Single swaps in a nanobody against a DUF6795 protein

The target was the DUF6795 domain-containing protein of Teredinibacter turnerae.

Target sequence: MPKNTFAVDCLYSSISGVIRLNGVAAEGATITRTASKAHVRGDVRDETKTEKEGVFYLPAVFERSILSRVLPMEFAVSQKIIVIYEGNEFDLWLGVKRQREENAEAKGQPLVVECRLEEELNQK

Starting nanobody, numbered sequentially like the target: EVKLVESGGGLVQPGGSLRLSCAASGSISNFLLMGWYRQTPGKQRDLVADIVINGSPHYGDSVKGRFTISRDNTKNTVYLQMNSLKPEDTAVYYCYGITLGLAKYWGQGTQVTVSS

Predicted starting complex, target first:
Amino acid sequence: MPKNTFAVDCLYSSISGVIRLNGVAAEGATITRTASKAHVRGDVRDETKTEKEGVFYLPAVFERSILSRVLPMEFAVSQKIIVIYEGNEFDLWLGVKRQREENAEAKGQPLVVECRLEEELNQK
Amino acid sequence: EVKLVESGGGLVQPGGSLRLSCAASGSISNFLLMGWYRQTPGKQRDLVADIVINGSPHYGDSVKGRFTISRDNTKNTVYLQMNSLKPEDTAVYYCYGITLGLAKYWGQGTQVTVSS
């Protein structure tokens, strides 16, 4: 392959969000993100903490794609984000990314979420 | 370069109304969060209200029910409608914004004075 045609897969696009509990910003919440491919051992994992305003950001996660594109395998990445706040764990994001492109999870738009922790605790 | 520019401050009588505006100048991504803080001399800045890019608002207890925050994402502009104003609402009001990448910006402030 030509050197300057090197391709990468986006396992998880960048994501920004706001975490609140009962309308109040959830400062210091731990945001843990996992990207998993079913045919590959080991998860790609990162984390951050929310700031004073309850805001967080996680950058896009990329992987070199040469071997994955020459093998007869579909692209499918299980994506999960959990929030840990005051000793409780909440699911923020559960999905499967089936397209290799950045922002494909939101049809080309930046990924932005608001999480209201009281709604997660009430089993919606 | 990004700047937040407030407008709409001034002098108003108790019970009156004002509408503050804050527009982002320059080429910028949408703000994840925009809002307003206020400060009286010798005190810390207090949160008045903020609003998430999806339109979800939050209000400080002292202004809930009297103030309404809104935003126009196409203009990167946030508004604060201030009704039933009281002398204790007298302060410098600062616009505040956080980008999707968490860069943080403050306006220069606009004076609101509620007095007879």
């Amino acid at each position: 392959m030509p050197k300057n045609t090197f391709a990468v897969d986006c396992l998880y696009s960048s994501i920004s969000g706001v975490i609140r509990l009962n309308g109040v910003a959830a400062e210091g919440a731990t945001i843990t993100r996992t990207a998993s491919k079913a045919h590959v051992r080991g998860d790609v994992r990162d984390e951050t903490k929310t700031e004073k305003e309850g805001v967080f950001y996680l950058p896009a996660v990329f992987e070199r794609s040469i071997l994955s594109r020459v093998l007869p395998m579909e692209f499918a990445v299980s994506q999960k984000i959990i929030v840990i706040y005051e000793g409780n764990e909440f699911d923020l994001w559960l999905g499967v990314k089936r397209q290799r492109e950045e922002n494909a999870e939101a049809k080309g738009q930046p990924l932005v979420v608001e999480c209201r922790l009281e709604e997660e605790l009430n089993q919606k | 370069e990004v700047k937040l520019v407030e407008s709409g401050g001034g002098l108003v009588q108790p019970g009156g109304s004002l509408r503050l505006s804050c527009a982002a100048s320059g080429s910028i991504s949408n703000f994840l969060l925009m809002g307003w803080y206020r400060q009286t001399p010798g005190k810390q800045r207090d949160l008045v209200a903020d609003i998430v890019i999806n339109g979800s608002p939050h209000y400080g207890d002292s202004v809930k029910g009297r103030f309404t925050i809104s935003r126009d994402n196409t203009k990167n502009t946030v508004y604060l409608q201030m009704n039933s104003l009281k002398p204790e609402d007298t302060a410098v009001y600062y616009c505040y914004g956080i980008t999707l990448g968490l860069a943080k910006y403050w306006g220069q402030g606009t004076q609101v004075t509620v007095s007879s």

Every structure and every change in binding described here came from prediction, not from measurement.

The first variant carried I98T, in the nanobody's CDR3, and showed a large predicted loss against the starting sequence, which remained the working design. Ile98 had rested against the target's Glu53 and Val55. Threonine keeps the branch near the backbone but is shorter and carries a hydroxyl, so it may have filled that space poorly. The variant could not be placed reliably on the target, leaving its own contacts unknown.

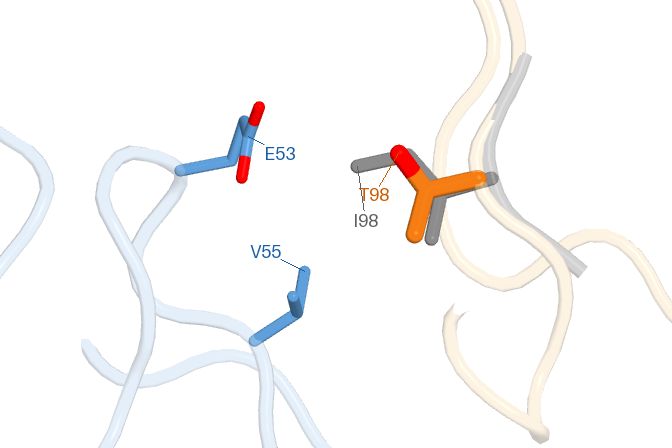
I98T overlaid on the earlier design's pose near target Glu53 and Val55, with the old side chain gray, the new one orange and target residues blue. The close-ups each come from a single predicted structure, whose polar contacts are dashed; some don't hold up in repeat predictions, and the text doesn't count them.

With L100W, also in CDR3, predicted binding was much weaker. Leu100 had hydrogen-bonded through its backbone to the target's Ser16 and had lain against both Ser16 and Pro110. Tryptophan is also hydrophobic, but its rigid double ring probably needed more room than the site offered. No dependable binding arrangement emerged.

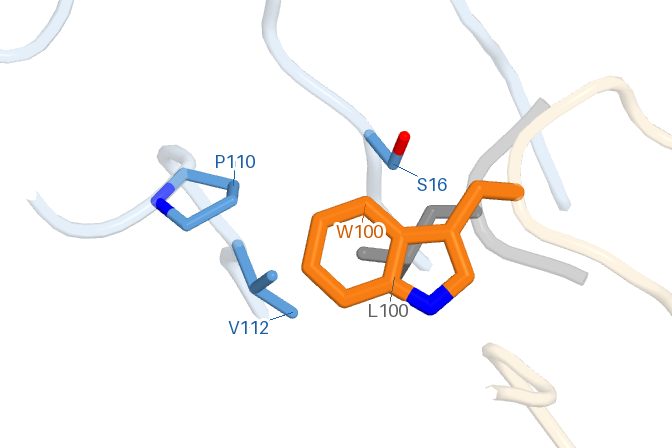
L100W beside target Ser16, Pro110 and Val112.

The CDR1 swap L32K scored far below the working design. Leu32 had covered the target's Ser16, Gly17, Val18 and Val55, a largely nonpolar patch of strand. Lysine would bring a charge that is costly to bury, with no acidic partner among those residues. That explanation is an inference, since the variant's position on the target was uncertain.

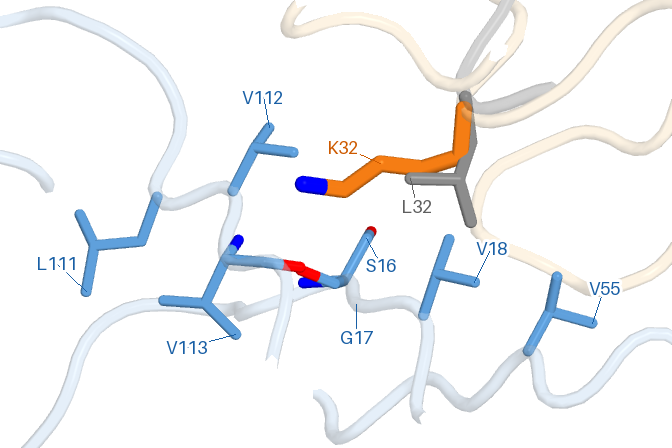
L32K overlaid on the earlier pose, among target residues including Ser16, Gly17, Val18 and Val55.

In CDR2, I53L brought a predicted gain and became the working design. Both side chains touched the target's Val112, but leucine branches one carbon farther from the backbone, which may have let it settle more comfortably. Elsewhere, the nanobody's His58 gained contact with target Arg20, and its Lys104 lay closer against target Glu53. Meanwhile nanobody Leu33 left target Glu53, nanobody Asn54 lost its hydrogen bond to target Glu114, and nanobody Leu100 stopped resting against target Ser16 while keeping its backbone bond. No single one of these shifts clearly explained the gain.

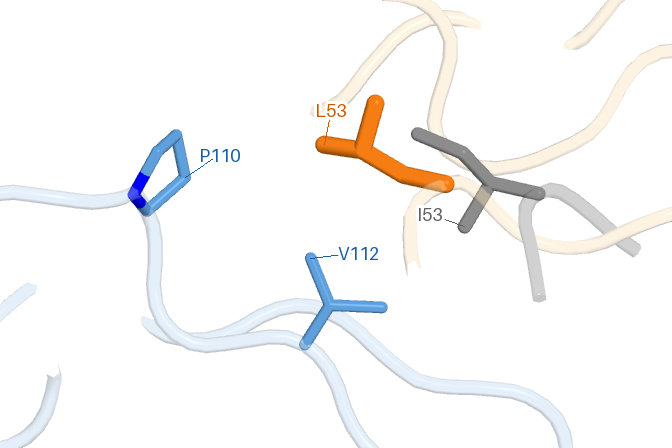
I53L beside target Pro110 and Val112.

On this new background, the CDR3 swap I98V produced a large predicted loss. Valine is isoleucine shortened by one carbon, so the side chain facing the target's Glu53 and Val55 stayed nonpolar, yet the complex could no longer be modelled with confidence. Being hydrophobic was apparently not enough here, and isoleucine's reach may have mattered.

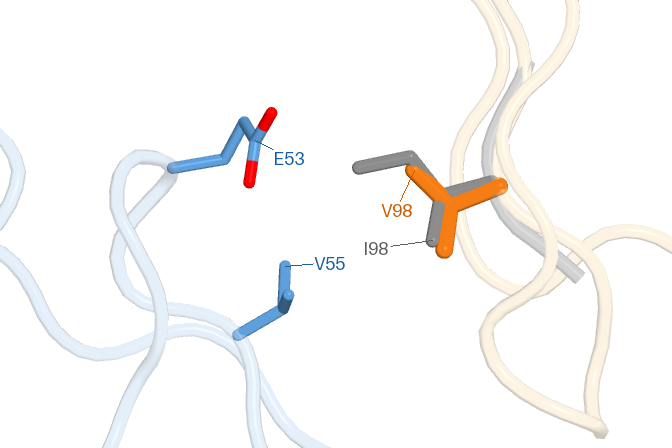
I98V overlaid on the earlier pose near target Glu53 and Val55.

I98T was then made with Leu53 in place, and it was expected to be a much weaker binder than the working design. As before, replacing the isoleucine that met the target's Glu53 and Val55 left no trustworthy arrangement. The CDR2 change had not made threonine any more acceptable.

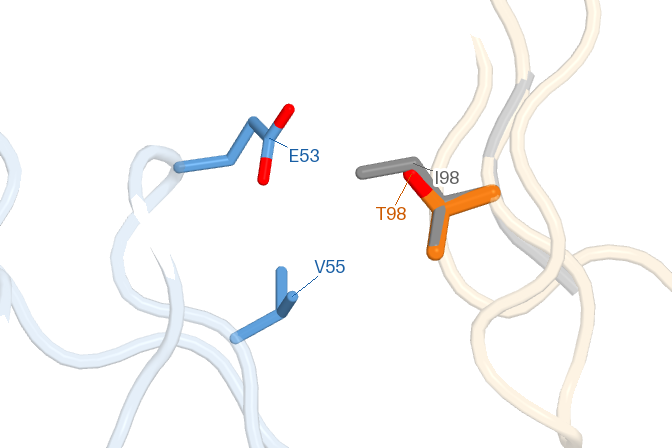
I98T in the Leu53 background, overlaid on the earlier pose near target Glu53 and Val55.

Back in CDR2, predicted binding was weaker with L53P. Proline still touched the target's Val112, as leucine had, so no vanished contact accounted for the result. Its ring is short and restricts the backbone, and it may have held the loop in a less suitable shape.

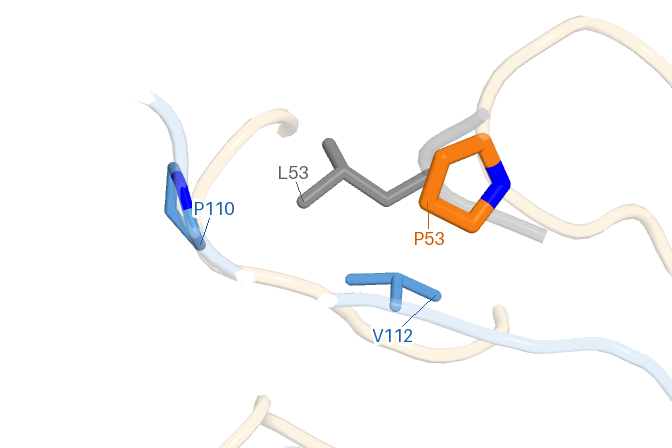
L53P beside target Pro110 and Val112.

H58Y, farther along CDR2, scored far below the working design. Tyrosine did everything histidine had done, lying against the target's Arg20 and Gly23 and hydrogen-bonding to the Gly23 backbone. The contacts therefore did not explain the loss. The larger ring may have been awkward to accommodate beside this target loop, even with the same partners in reach.

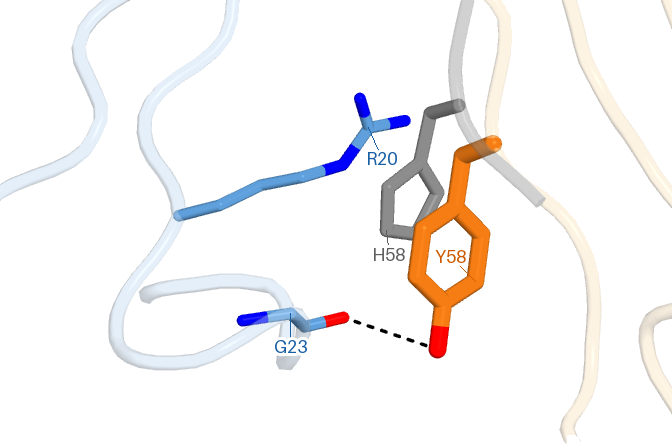
H58Y beside target Arg20 and Gly23.

A large predicted loss followed L32F in CDR1. Phenylalanine preserved the hydrophobic character that Leu32 presented to the target's Ser16, Gly17, Val18 and Val55, but the variant found no convincing placement. Taken with the lysine result, this suggested that the patch was selective about shape and size as well as polarity.

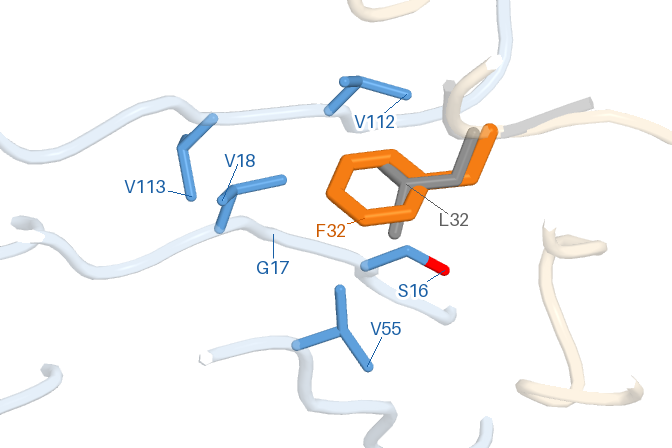
L32F overlaid on the earlier pose, among target residues including Ser16, Gly17, Val18 and Val55.

At the neighboring position, L33V was expected to be a far weaker binder. Leu33 had only grazed the target's Val18 and Val55 in the working design, so its direct contacts gave little reason for such a drop, and the valine variant's placement was unreliable. Leu33 may have supported the nanobody's own binding loops. A residue can matter while hardly meeting the target.

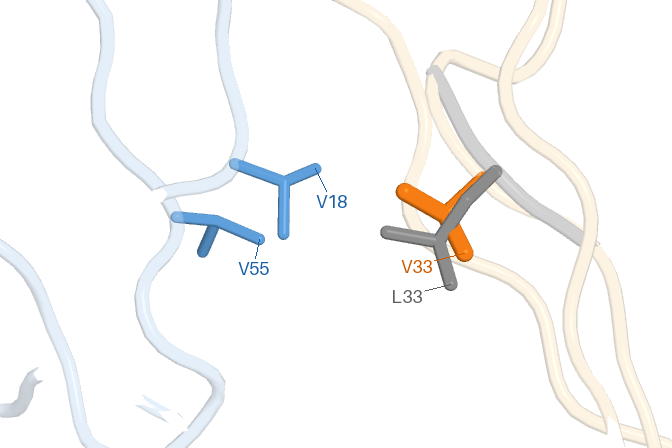
L33V overlaid on the earlier pose near target Val18 and Val55.

The CDR3 swap L100R weakened predicted binding. Arginine kept leucine's contact with the target's Pro110 and reached Val112 as well, but the backbone hydrogen bond to target Ser16 disappeared. The long, charged side chain found no salt bridge, and accommodating it may have nudged the loop out of position.

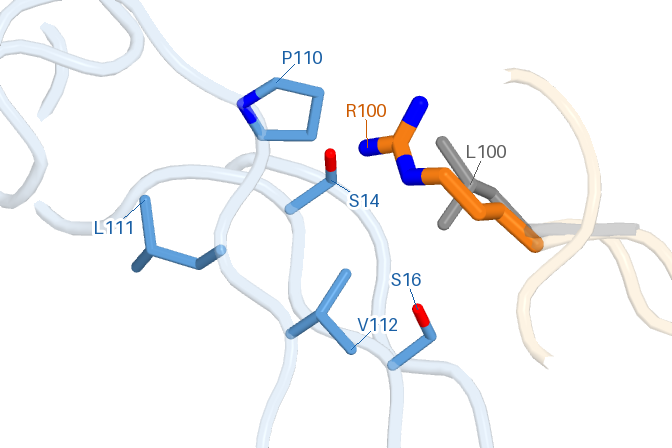
L100R among target residues including Ser16, Pro110 and Val112.

N30R, in CDR1, also scored below the working design. Asn30 had merely brushed the target's Pro110, whereas arginine leaned against it and hydrogen-bonded to target Gln109. These additions did not explain a loss. One possibility is that an exposed hydrogen bond, competing with water, repaid too little of the cost of pinning down a flexible side chain.

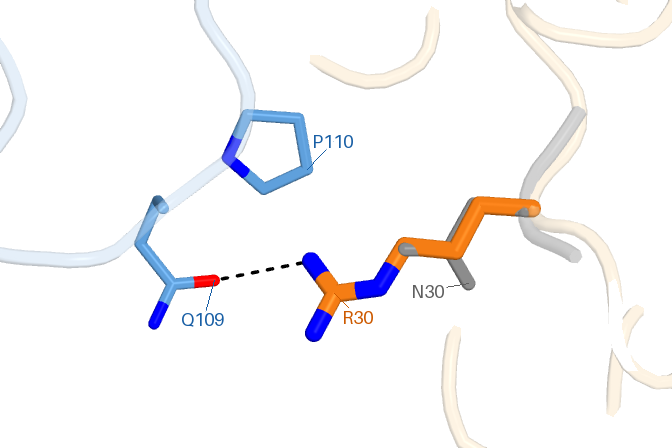
N30R beside target Gln109 and Pro110.

Returning to CDR3, L100F gave a predicted loss. Phenylalanine retained the backbone hydrogen bond to the target's Ser16 and the contact with Pro110, and added Val112. In CDR2, the nanobody's Ser56 switched to using its backbone to hydrogen-bond with target Glu114. Since the Ser16 bond survived, its loss could not be the general explanation at position 100. What tryptophan, arginine and phenylalanine shared was greater size than leucine, which may have been the difficulty.

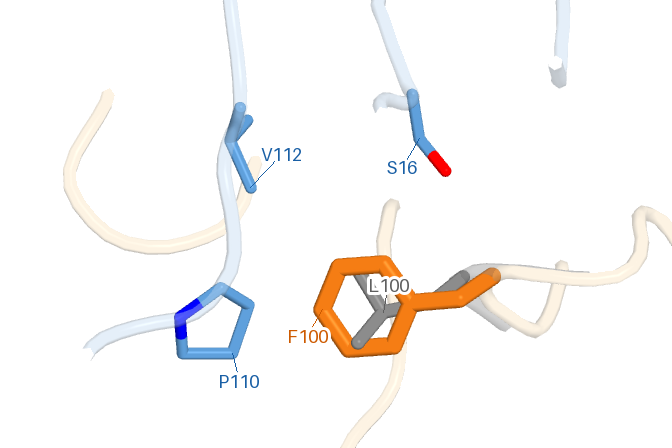
L100F beside target Ser16, Pro110 and Val112.

Predicted binding was much weaker with L102F, two residues along CDR3. Leu102 had nestled among the target's Glu51, Val55, Phe56 and Tyr57. An aromatic ring might seem a natural partner for the last two, but the variant yielded no reliable complex. The space between those residues probably suited leucine's compact fork better than a broad, flat ring.

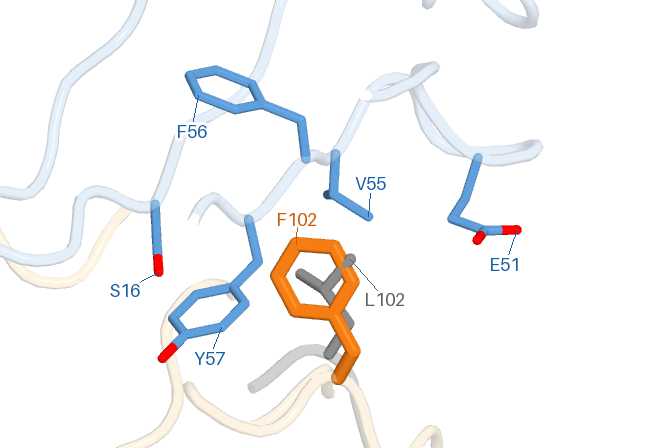
L102F among target residues including Glu51, Val55, Phe56 and Tyr57.

The CDR2 swap H58N scored above the working design and replaced it, joining Leu53. Asparagine kept the hydrogen bond to the backbone of the target's Gly23 and the contact with Arg20, while giving up histidine's close packing against Gly23. Its small amide can supply a hydrogen bond without the bulk of a ring. With tyrosine below histidine and asparagine above it, the results suggested that this spot favored a compact polar side chain.

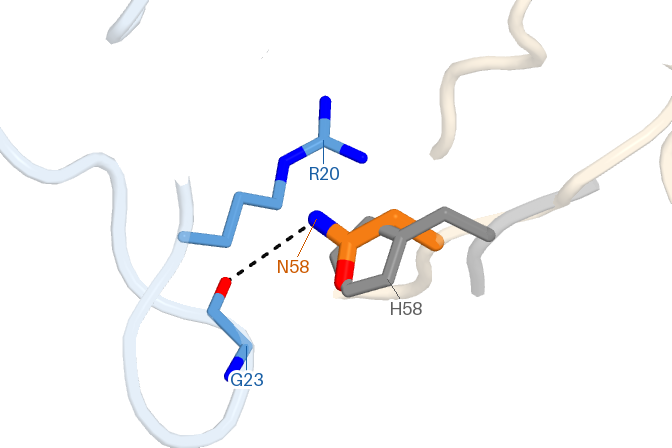
H58N beside target Arg20 and Gly23.

Repeated alongside Leu53 and Asn58, L100R was again expected to be a weaker binder. Arginine touched the target's Pro110 and Val112, and the backbone hydrogen bond to target Ser16 was lost once more. This time the nanobody's Ser56 gained a backbone hydrogen bond to target Glu114, which evidently did not compensate. The result again fitted a preference for leucine's size.

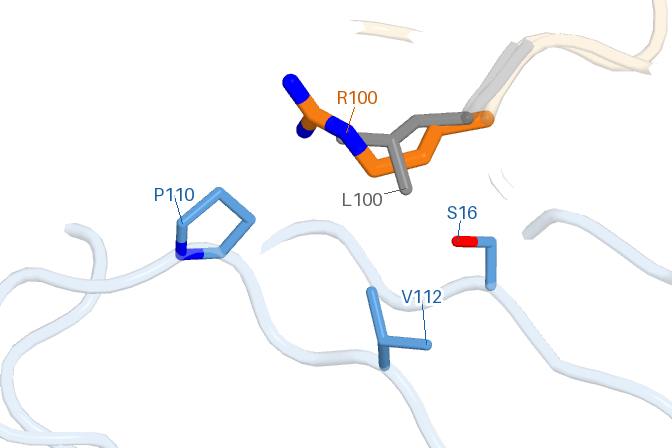
L100R in the Asn58 background, beside target Ser16, Pro110 and Val112.

I98H, in CDR3, came with a large predicted loss. Histidine kept isoleucine's contacts with the target's Glu53 and Val55 and even added a hydrogen bond to Glu53. However, the nanobody's Lys104 lost its salt bridge to target Glu51 and its close packing against Glu53. The ring may have disturbed the way Lys104 sat between the two acidic residues, making one bond at the expense of a more useful arrangement.

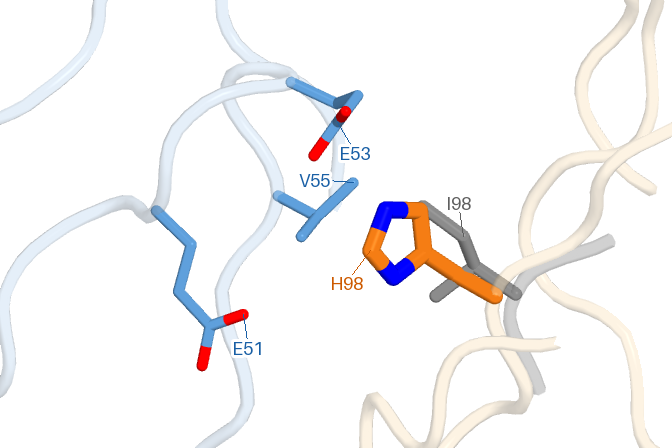
I98H beside target Glu51, Glu53 and Val55.

In CDR1, L32I scored below the working design. Isoleucine still covered the target's Ser16, Gly17 and Val18, but it touched Val112 in place of Val55. The two side chains have the same atoms, so the shift presumably came from where they branch. Leucine's reach toward Val55 may have been part of its advantage, although isoleucine's predicted loss was milder than those of lysine and phenylalanine on their earlier backgrounds.

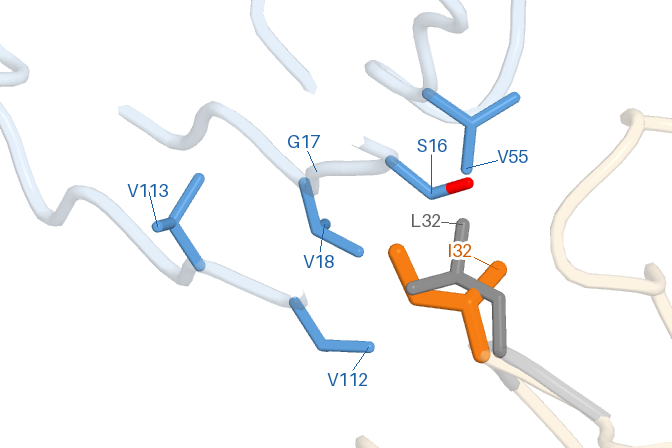
L32I among target residues including Gly17, Val18, Val55 and Val112.

With the CDR3 swap I98N, predicted binding was weaker. Asparagine stayed against the target's Val55 but lost isoleucine's contact with Glu53. This polar residue cost less than nonpolar valine had on an earlier background, so hydrophobicity alone could not order the results at position 98. Isoleucine's particular fit seemed the likelier explanation, though the contacts did not show why asparagine was the least damaging replacement.

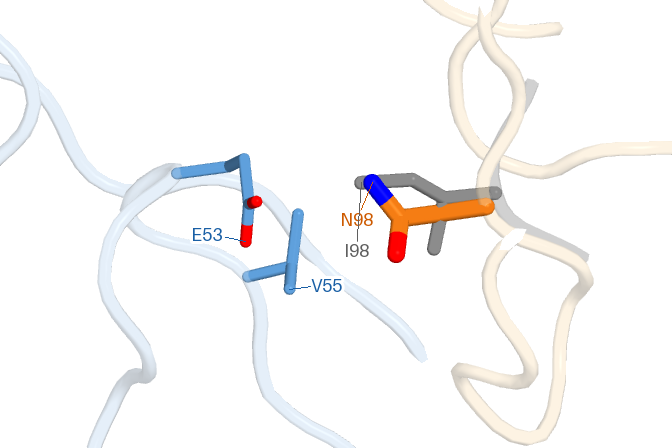
I98N beside target Glu53 and Val55.

The best design overall carried I53L and H58N, both in CDR2. It was expected to be a much stronger binder than the starting nanobody, and its interface was modelled with confidence.

Final sequence: EVKLVESGGGLVQPGGSLRLSCAASGSISNFLLMGWYRQTPGKQRDLVADIVLNGSPNYGDSVKGRFTISRDNTKNTVYLQMNSLKPEDTAVYYCYGITLGLAKYWGQGTQVTVSS

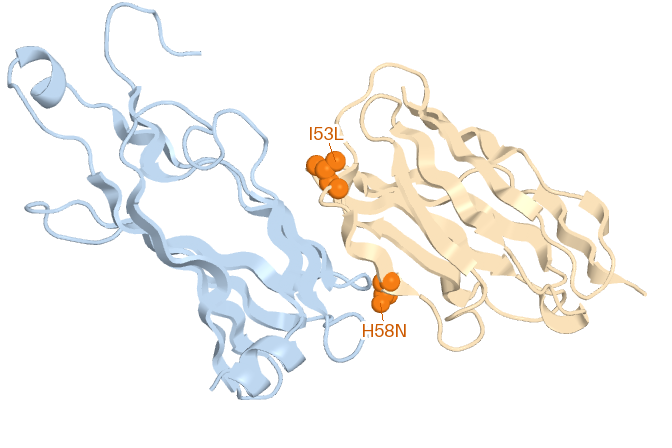
The final complex, with the target pale blue, the nanobody pale orange and the side chains changed from the start shown as orange spheres.

For this target, the predictions favor closely fitted aliphatic side chains at the center of the interface. The nanobody's Leu32 covered target Ser16, Gly17, Val18 and Val55, its Ile98 met target Glu53 and Val55, and its Leu102 sat among target Glu51, Val55, Phe56 and Tyr57, so all three converged on Val55. Nanobody Leu100 lay against target Pro110 and bonded through its backbone to Ser16. Leucine was also the preferred residue at nanobody position 53, against target Val112, and it was worth keeping at position 33 despite little direct contact.

Around that center, the predictions favor a small polar residue at nanobody position 58, where asparagine bonded to the target's Gly23 backbone. The modelled interface also paired nanobody Asp50 with target Arg20, nanobody Ser56 with target Glu114 and Arg116, nanobody Tyr96 with target Glu53, and nanobody Lys104 with target Glu51 and Glu53. These four nanobody residues were never swapped, so their importance is inferred from their contacts.

The predictions argue against aromatic rings at nanobody positions 32, 58, 98, 100 and 102, long positive side chains at 30, 32 and 100, proline at 53, and smaller side chains at 33 and 98. Added contacts were a poor guide, and the predictions favor preserving the shape of the central side chains over reaching for an extra hydrogen bond.